# An antibody Fv against a GST C-terminal domain-containing protein

This site posed a mixed chemical problem: a loop rich in carboxylates lay beside helices bearing both glutamine amides and hydrophobic side chains. A binder had to cover the nonpolar surface while compensating polar groups for the water they lost. The target was a GST C-terminal domain-containing protein from Rotaria sordida.

Target sequence: MGTTPQEEALVMMLCEEAHDVRAKFRALCNKPNGGSDAEKNEFLATVLGVFFKQLDALLSKQNRKFAVSDEPTVADFLLYEYIDYCLSFDDEHKLLEQYPNVQQLLQQIQELPELKEYIATTHAQVPINIKSAKFGATVIKQK

Starting Fv: VH: EVQLVESGGGLVQPGGSLRLSCAASGFYGISSSDHWVRQAPGKGLEWVASIKPSSGKIYYADSVKGRFTISADTSKNTAYLQMNSLRAEDTAVYYCARRTLVGYLAYWGQGTLVTVSS VL: DIQMTQSPSSLSASVGDRVTITCRASQSVSNKLAWYQQKPGKAPKLLIYSASLLQSGVPSRFSGSRSGTDFTLTISSLQPEDFATYYCQQLYSYPFTFGQGTKVEIK

Every structure and binding effect described here was computed, not measured. Binder residues carry H: or L: for the heavy or light chain and are numbered sequentially along each, while target residues have no prefix. Each mutant was made from the working design, the best so far, and compared with it.

## CDR-L2 and the first two heavy-chain loops

L:S50K/L:F96Y replaced a CDR-L2 serine that hydrogen-bonded to Gln103 and a CDR-L3 phenylalanine that grazed Glu92. This variant was predicted to bind worse and was dropped. Both new residues kept those contacts, but the pose shifted, and packing on Ile83, Glu92 and Gln107 was lost elsewhere. The cost may have been indirect and could not be assigned to either mutation.

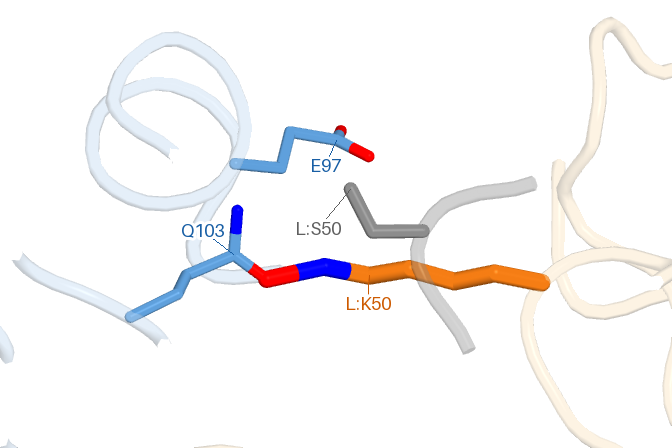
L:S50K is shown with the old side chain in gray, the new one in orange, and target Glu97 and Gln103 in blue. Throughout, dashed lines are the polar contacts of just the one model drawn; only those that persist from model to model count as bonds in the text.

H:G26L/L:S50Y changed the same serine and a CDR-H1 glycine that lightly touched Lys116. Predicted binding after these mutations was about the same, so the working design stayed. H:Leu26 found no lasting partner, and L:Tyr50 packed against Gln103 in a shifted pose, suggesting that the serine's hydrogen bond was replaceable.

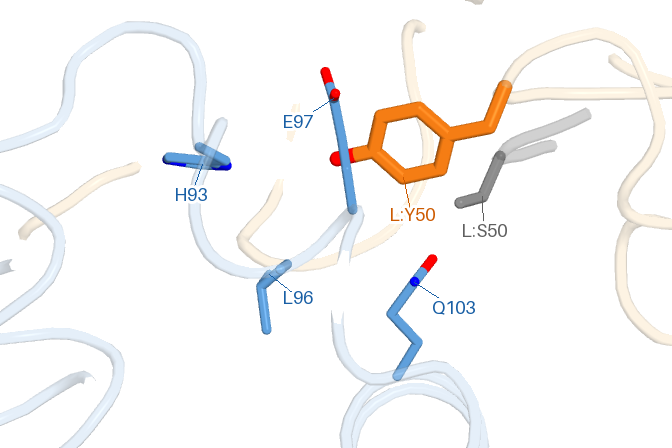
L:S50Y is shown with target His93, Leu96, Glu97 and Gln103.

H:S54K/L:F96Y altered a CDR-H2 serine that skimmed Ser88, Gly136 and Val139, along with the phenylalanine near Glu92. Our calculations indicated that the pair disfavored complex formation, and it was discarded. H:Lys54 formed a salt bridge with Asp84 and L:Tyr96 hydrogen-bonded to Glu92, but the binder moved and the H:Ile30 backbone lost its bond to Asp84. The new polar contacts may not have repaid their desolvation cost. Both mutants containing L:F96Y fared worse, although it was never tested alone.

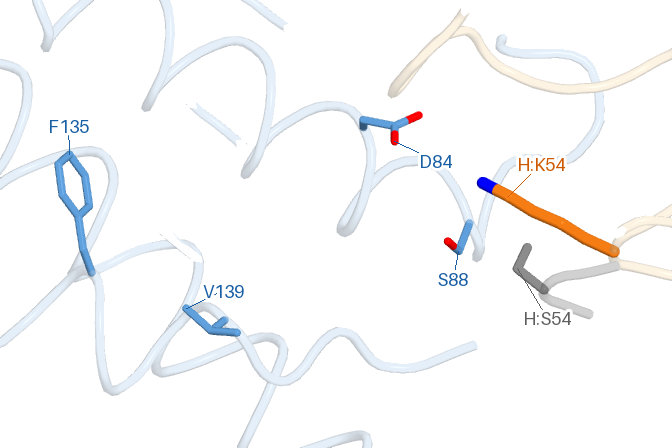
H:S54K is shown with target Asp84, Ser88, Phe135 and Val139.

H:P53G/L:S50N replaced a CDR-H2 proline resting on Val139 and the serine bonded to Gln103. When these mutations were introduced, modelled binding was essentially unchanged, and neither was kept. H:Gly53 made no stable contact, while L:Asn50 turned to Glu97 and bonded to its backbone. Neither original contact appeared indispensable.

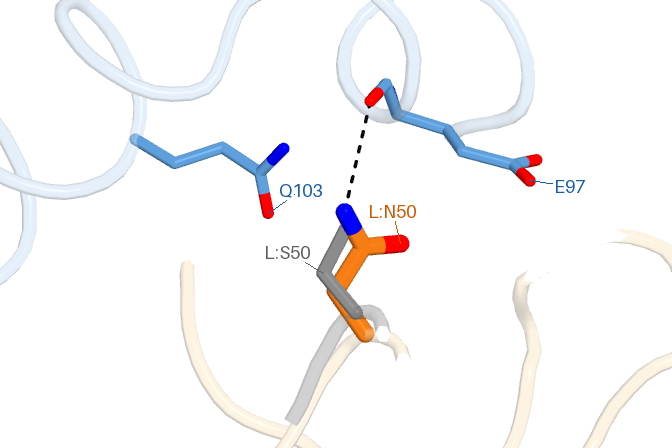
L:S50N is shown with target Glu97 and Gln103.

## CDR-H3 against the helices and loop

H:T100H/L:L54N exchanged a CDR-H3 threonine that hydrogen-bonded to Gln110 and a CDR-L2 leucine that brushed Gln107. With this pair, the binder was expected to grip the target about as well as before, and the working design stood. H:His100 packed against Gln110, and L:Asn54 just reached Gln104. In the shifted pose, H:Phe27 left Tyr80 and Leu115 while H:Tyr28 settled on Leu115, Lys116 and Ile119, possibly in compensation.

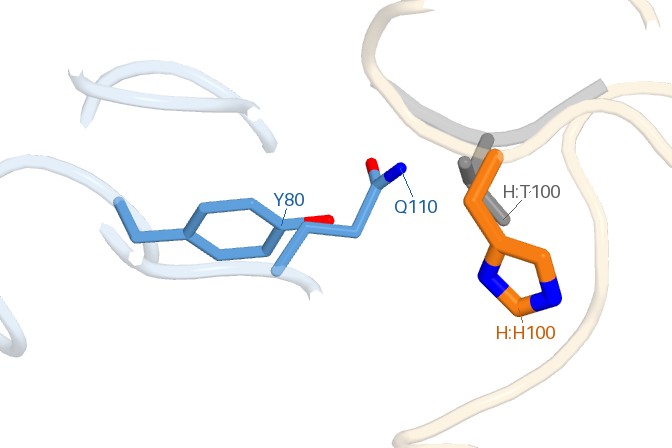
H:T100H is shown with target Tyr80 and Gln110.

H:L101W/H:Y107L changed two CDR-H3 residues. The leucine lay against Tyr80, Ile83, Asp84, Leu87 and Leu106, with its backbone bonded to His93, while the tyrosine grazed Gln110. In silico, the pair lowered affinity, and it was dropped. H:Trp101 packed broadly but lacked the His93 bond, and H:Leu107 had no steady partner. Neighboring H:Arg99 and H:Thr100 also lost hydrogen bonds, so the bulky indole may have displaced the loop, though removing the tyrosine could have contributed.

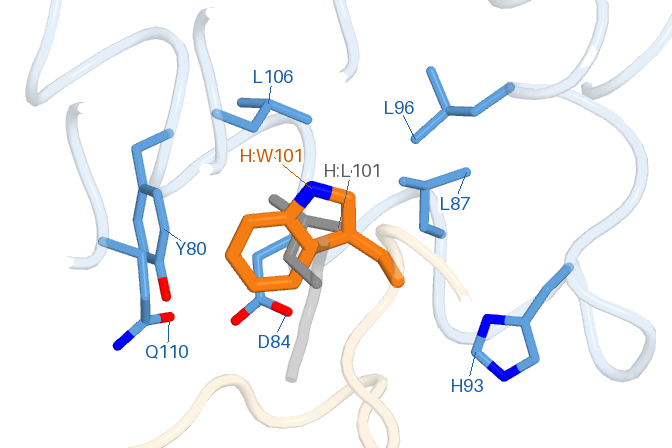
H:L101W is shown with target Tyr80, Asp84, Leu87, His93, Leu96, Leu106 and Gln110.

H:R99K/L:Y92R replaced a CDR-H3 arginine that lay against Glu92 and bonded to its backbone, plus a CDR-L3 tyrosine without stable contacts. The variant brought no predicted gain or loss and was set aside. H:Lys99 disengaged, and L:Arg92 sat near the like-charged Lys94. These seemingly unfavorable changes did not explain the neutral result.

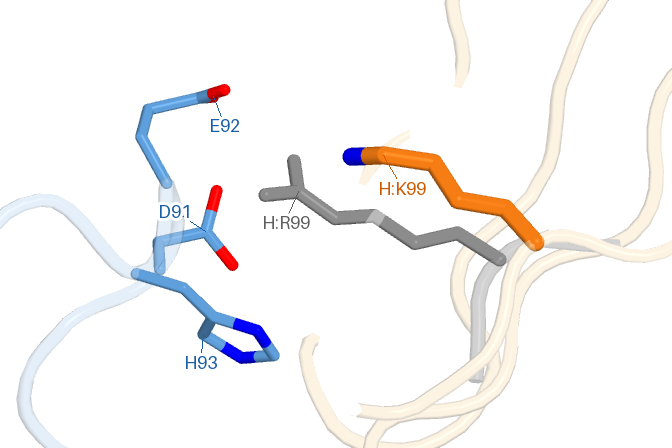
H:R99K is shown with target Asp91, Glu92 and His93.

## CDR-H1 and the surface around Asp84

H:G26Y/H:S31L/H:P53L/H:S55D changed the glycine near Lys116, the proline on Val139 and two hydrogen-bonding serines: H:Ser31 of CDR-H1 at Asp84, and H:Ser55 of CDR-H2 at Asp91. Predicted binding afterward was greatly reduced, and the mutant was rejected. No reliable pose emerged, so its contacts could not be read. Losing a hydroxyl beside Asp84 and placing a carboxylate beside Asp91 were plausible causes.

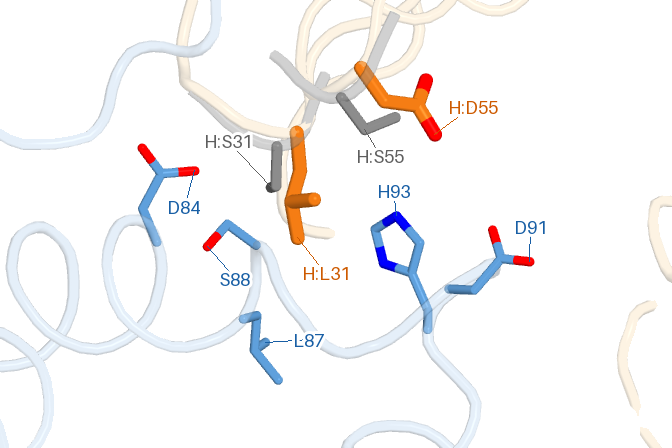
H:S31L/H:S55D is shown with target Asp84, Leu87, Ser88, Asp91 and His93.

H:Y28P/H:S31T/L:Y49D/L:S50T replaced a CDR-H1 tyrosine that skimmed His123, the serines bonded to Asp84 and Gln103, and a light-chain framework tyrosine that engaged Gln103 and Gln107. Our calculations indicated that the set disfavored complex formation, and it was not retained. In a shifted pose, H:Pro28 met Leu115 and H:Thr31 kept a bond to Asp84, but L:Asp49 lost contact and L:Thr50 hardly reached Gln103. Poorer coverage of the glutamines may have been part of the cost.

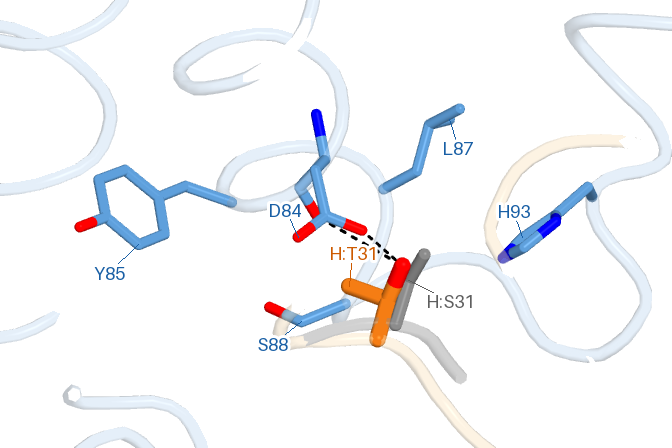
H:S31T is shown with target Asp84, Tyr85, Leu87, Ser88 and His93.

## From Gln110 across to the acidic loop

H:A106D changed a CDR-H3 alanine that had no lasting target contact. When it was introduced, predicted binding improved, and the mutant became the working design. H:Asp106 hydrogen-bonded to Gln110, whose amide can donate to a carboxylate. The pose adjusted, bringing H:Thr100 against Gln110 and L:Lys32 to the His93 backbone, although some contacts elsewhere were lost. This mutation alone earned the gain, probably through fuller engagement of Gln110.

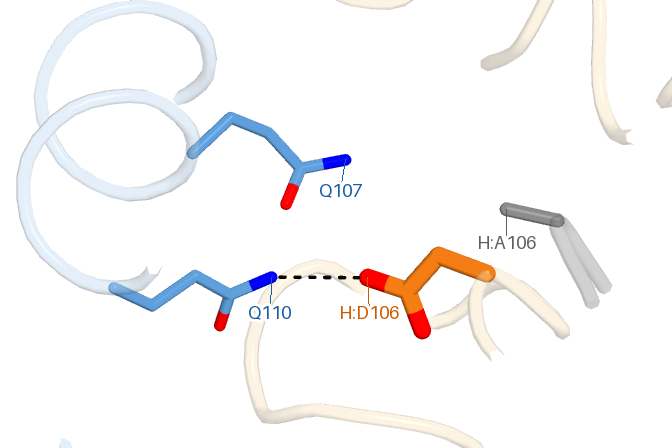
H:A106D is shown with target Gln107 and Gln110.

H:I30H/L:Y94R replaced a CDR-H1 isoleucine, which by then touched Tyr85 and Ile140 and bonded through its backbone to Asp84, and an unengaged CDR-L3 tyrosine. With both mutations, the binder was predicted to grip the target better, and they were carried forward. H:His30 kept the backbone bond and packed against Asp84 and Tyr85, while L:Arg94 formed a salt bridge with Glu92. Charge complementarity with the acidic loop was a likely contributor, though neither mutation was isolated.

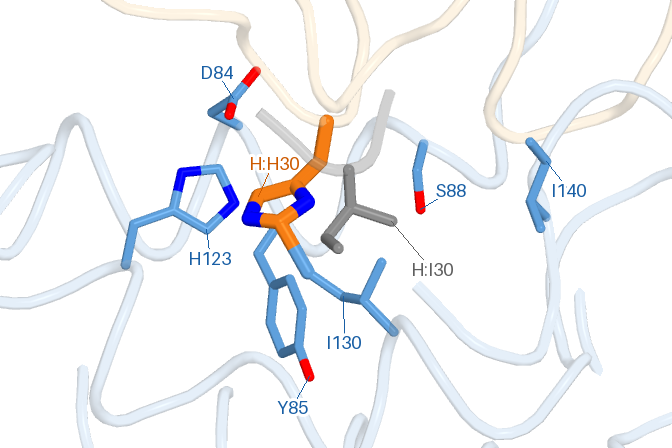
H:I30H is shown with target Asp84, Tyr85, Ser88, His123, Ile130 and Ile140.

H:T100A/H:L101I/H:Y107D/L:Y49N altered the threonine and heavy-chain tyrosine resting on Gln110, the leucine against Tyr80, Asp84 and Leu106, and the framework tyrosine on Gln107. In silico, the set lowered affinity sharply, and it was discarded. The pose moved, with H:Ile101 keeping the backbone bond to His93 and L:Asn49 bonding to Gln107. However, H:Ala100 only grazed His93 and Gln110, and H:Asp107 disengaged. Uncovering Gln110 may have accounted for much of the loss.

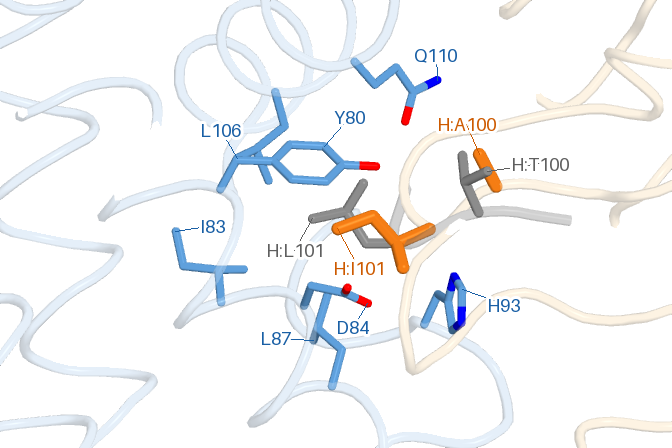
H:T100A/H:L101I is shown with target Tyr80, Ile83, Asp84, Leu87, His93, Leu106 and Gln110.

H:K52E/H:Y107E replaced the tyrosine on Gln110 and a CDR-H2 lysine that paired with Asp91 and bonded to the backbones of Ser88 and Asp90. This variant was predicted to bind far worse and was dropped. Neither glutamate held a target contact, and H:Ser55 lost its bond to Asp91. Repulsion from the acidic loop was a likely cause, perhaps compounded by losing the tyrosine.

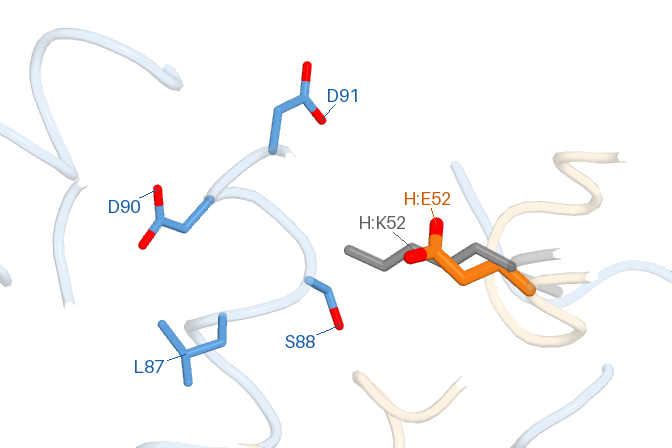
H:K52E is shown with target Leu87, Ser88, Asp90 and Asp91.

H:K52R/H:L101P/H:L105F/L:K32M changed the lysine paired with Asp91, the leucine on Tyr80, Asp84 and Leu106, an unengaged CDR-H3 leucine, and a CDR-L1 lysine bonded to the Glu92 and His93 backbones. Predicted binding after these mutations improved, and all four entered the working design. H:Arg52 kept the salt bridge and bonded to the Leu87 and Asp90 backbones. H:Pro101 packed only against Asp84 but preserved the His93 bond, H:Phe105 remained unengaged, and L:Met32 lay along His93, Lys94 and Glu97. Proline may have stiffened the loop, and arginine offered more hydrogen-bond donors, but the credit could not be divided.

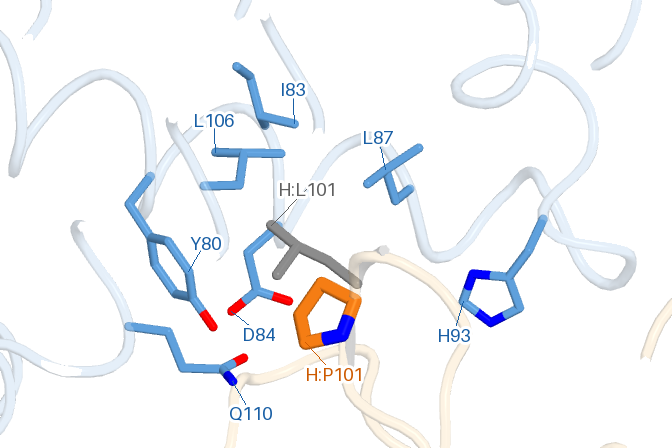
H:L101P is shown with target Tyr80, Ile83, Asp84, Leu87, His93, Leu106 and Gln110.

## The interface as a whole

The best design carried H:I30H/H:K52R/H:L101P/H:L105F/H:A106D/L:K32M/L:Y94R. It was predicted to bind far better than the starting Fv, with a confidently modelled interface.

Final Fv: VH: EVQLVESGGGLVQPGGSLRLSCAASGFYGHSSSDHWVRQAPGKGLEWVASIRPSSGKIYYADSVKGRFTISADTSKNTAYLQMNSLRAEDTAVYYCARRTPVGYFDYWGQGTLVTVSS VL: DIQMTQSPSSLSASVGDRVTITCRASQSVSNMLAWYQQKPGKAPKLLIYSASLLQSGVPSRFSGSRSGTDFTLTISSLQPEDFATYYCQQLYSRPFTFGQGTKVEIK

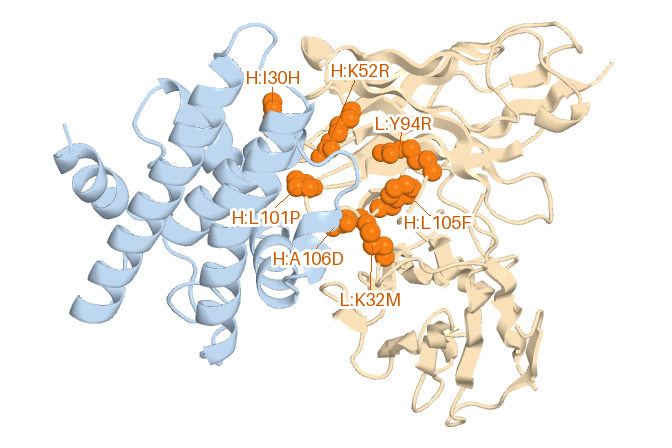
The final complex is shown with the target in pale blue, the binder in pale orange, and side chains that differ from the start as orange spheres.

The predictions favored positive side chains facing the acidic loop, where H:Arg52 and L:Arg94 both ended up paired with Asp91. At Gln110 they favored hydrogen-bond partners: H:Thr100, H:Tyr107 and H:Asp106, the only substitution tested alone. Asp84 was held by the small hydroxyl side chain of H:Ser31 and the backbone of H:His30, while compact H:Pro101 kept a backbone bond to His93. Nonpolar and aromatic side chains supplied packing, with H:Phe27 on Tyr80, Leu115 and Ile119, H:Val102 on Leu106, L:Tyr49 on Gln107 and L:Met32 along His93.

The predictions disfavored mutants with acids at H:52 or H:55, tryptophan at H:101, tyrosine at L:96, or replacements for H:Ser31, H:Tyr107 or L:Tyr49. Each of these came with other mutations, so they were choices to avoid provisionally, with their individual costs unknown.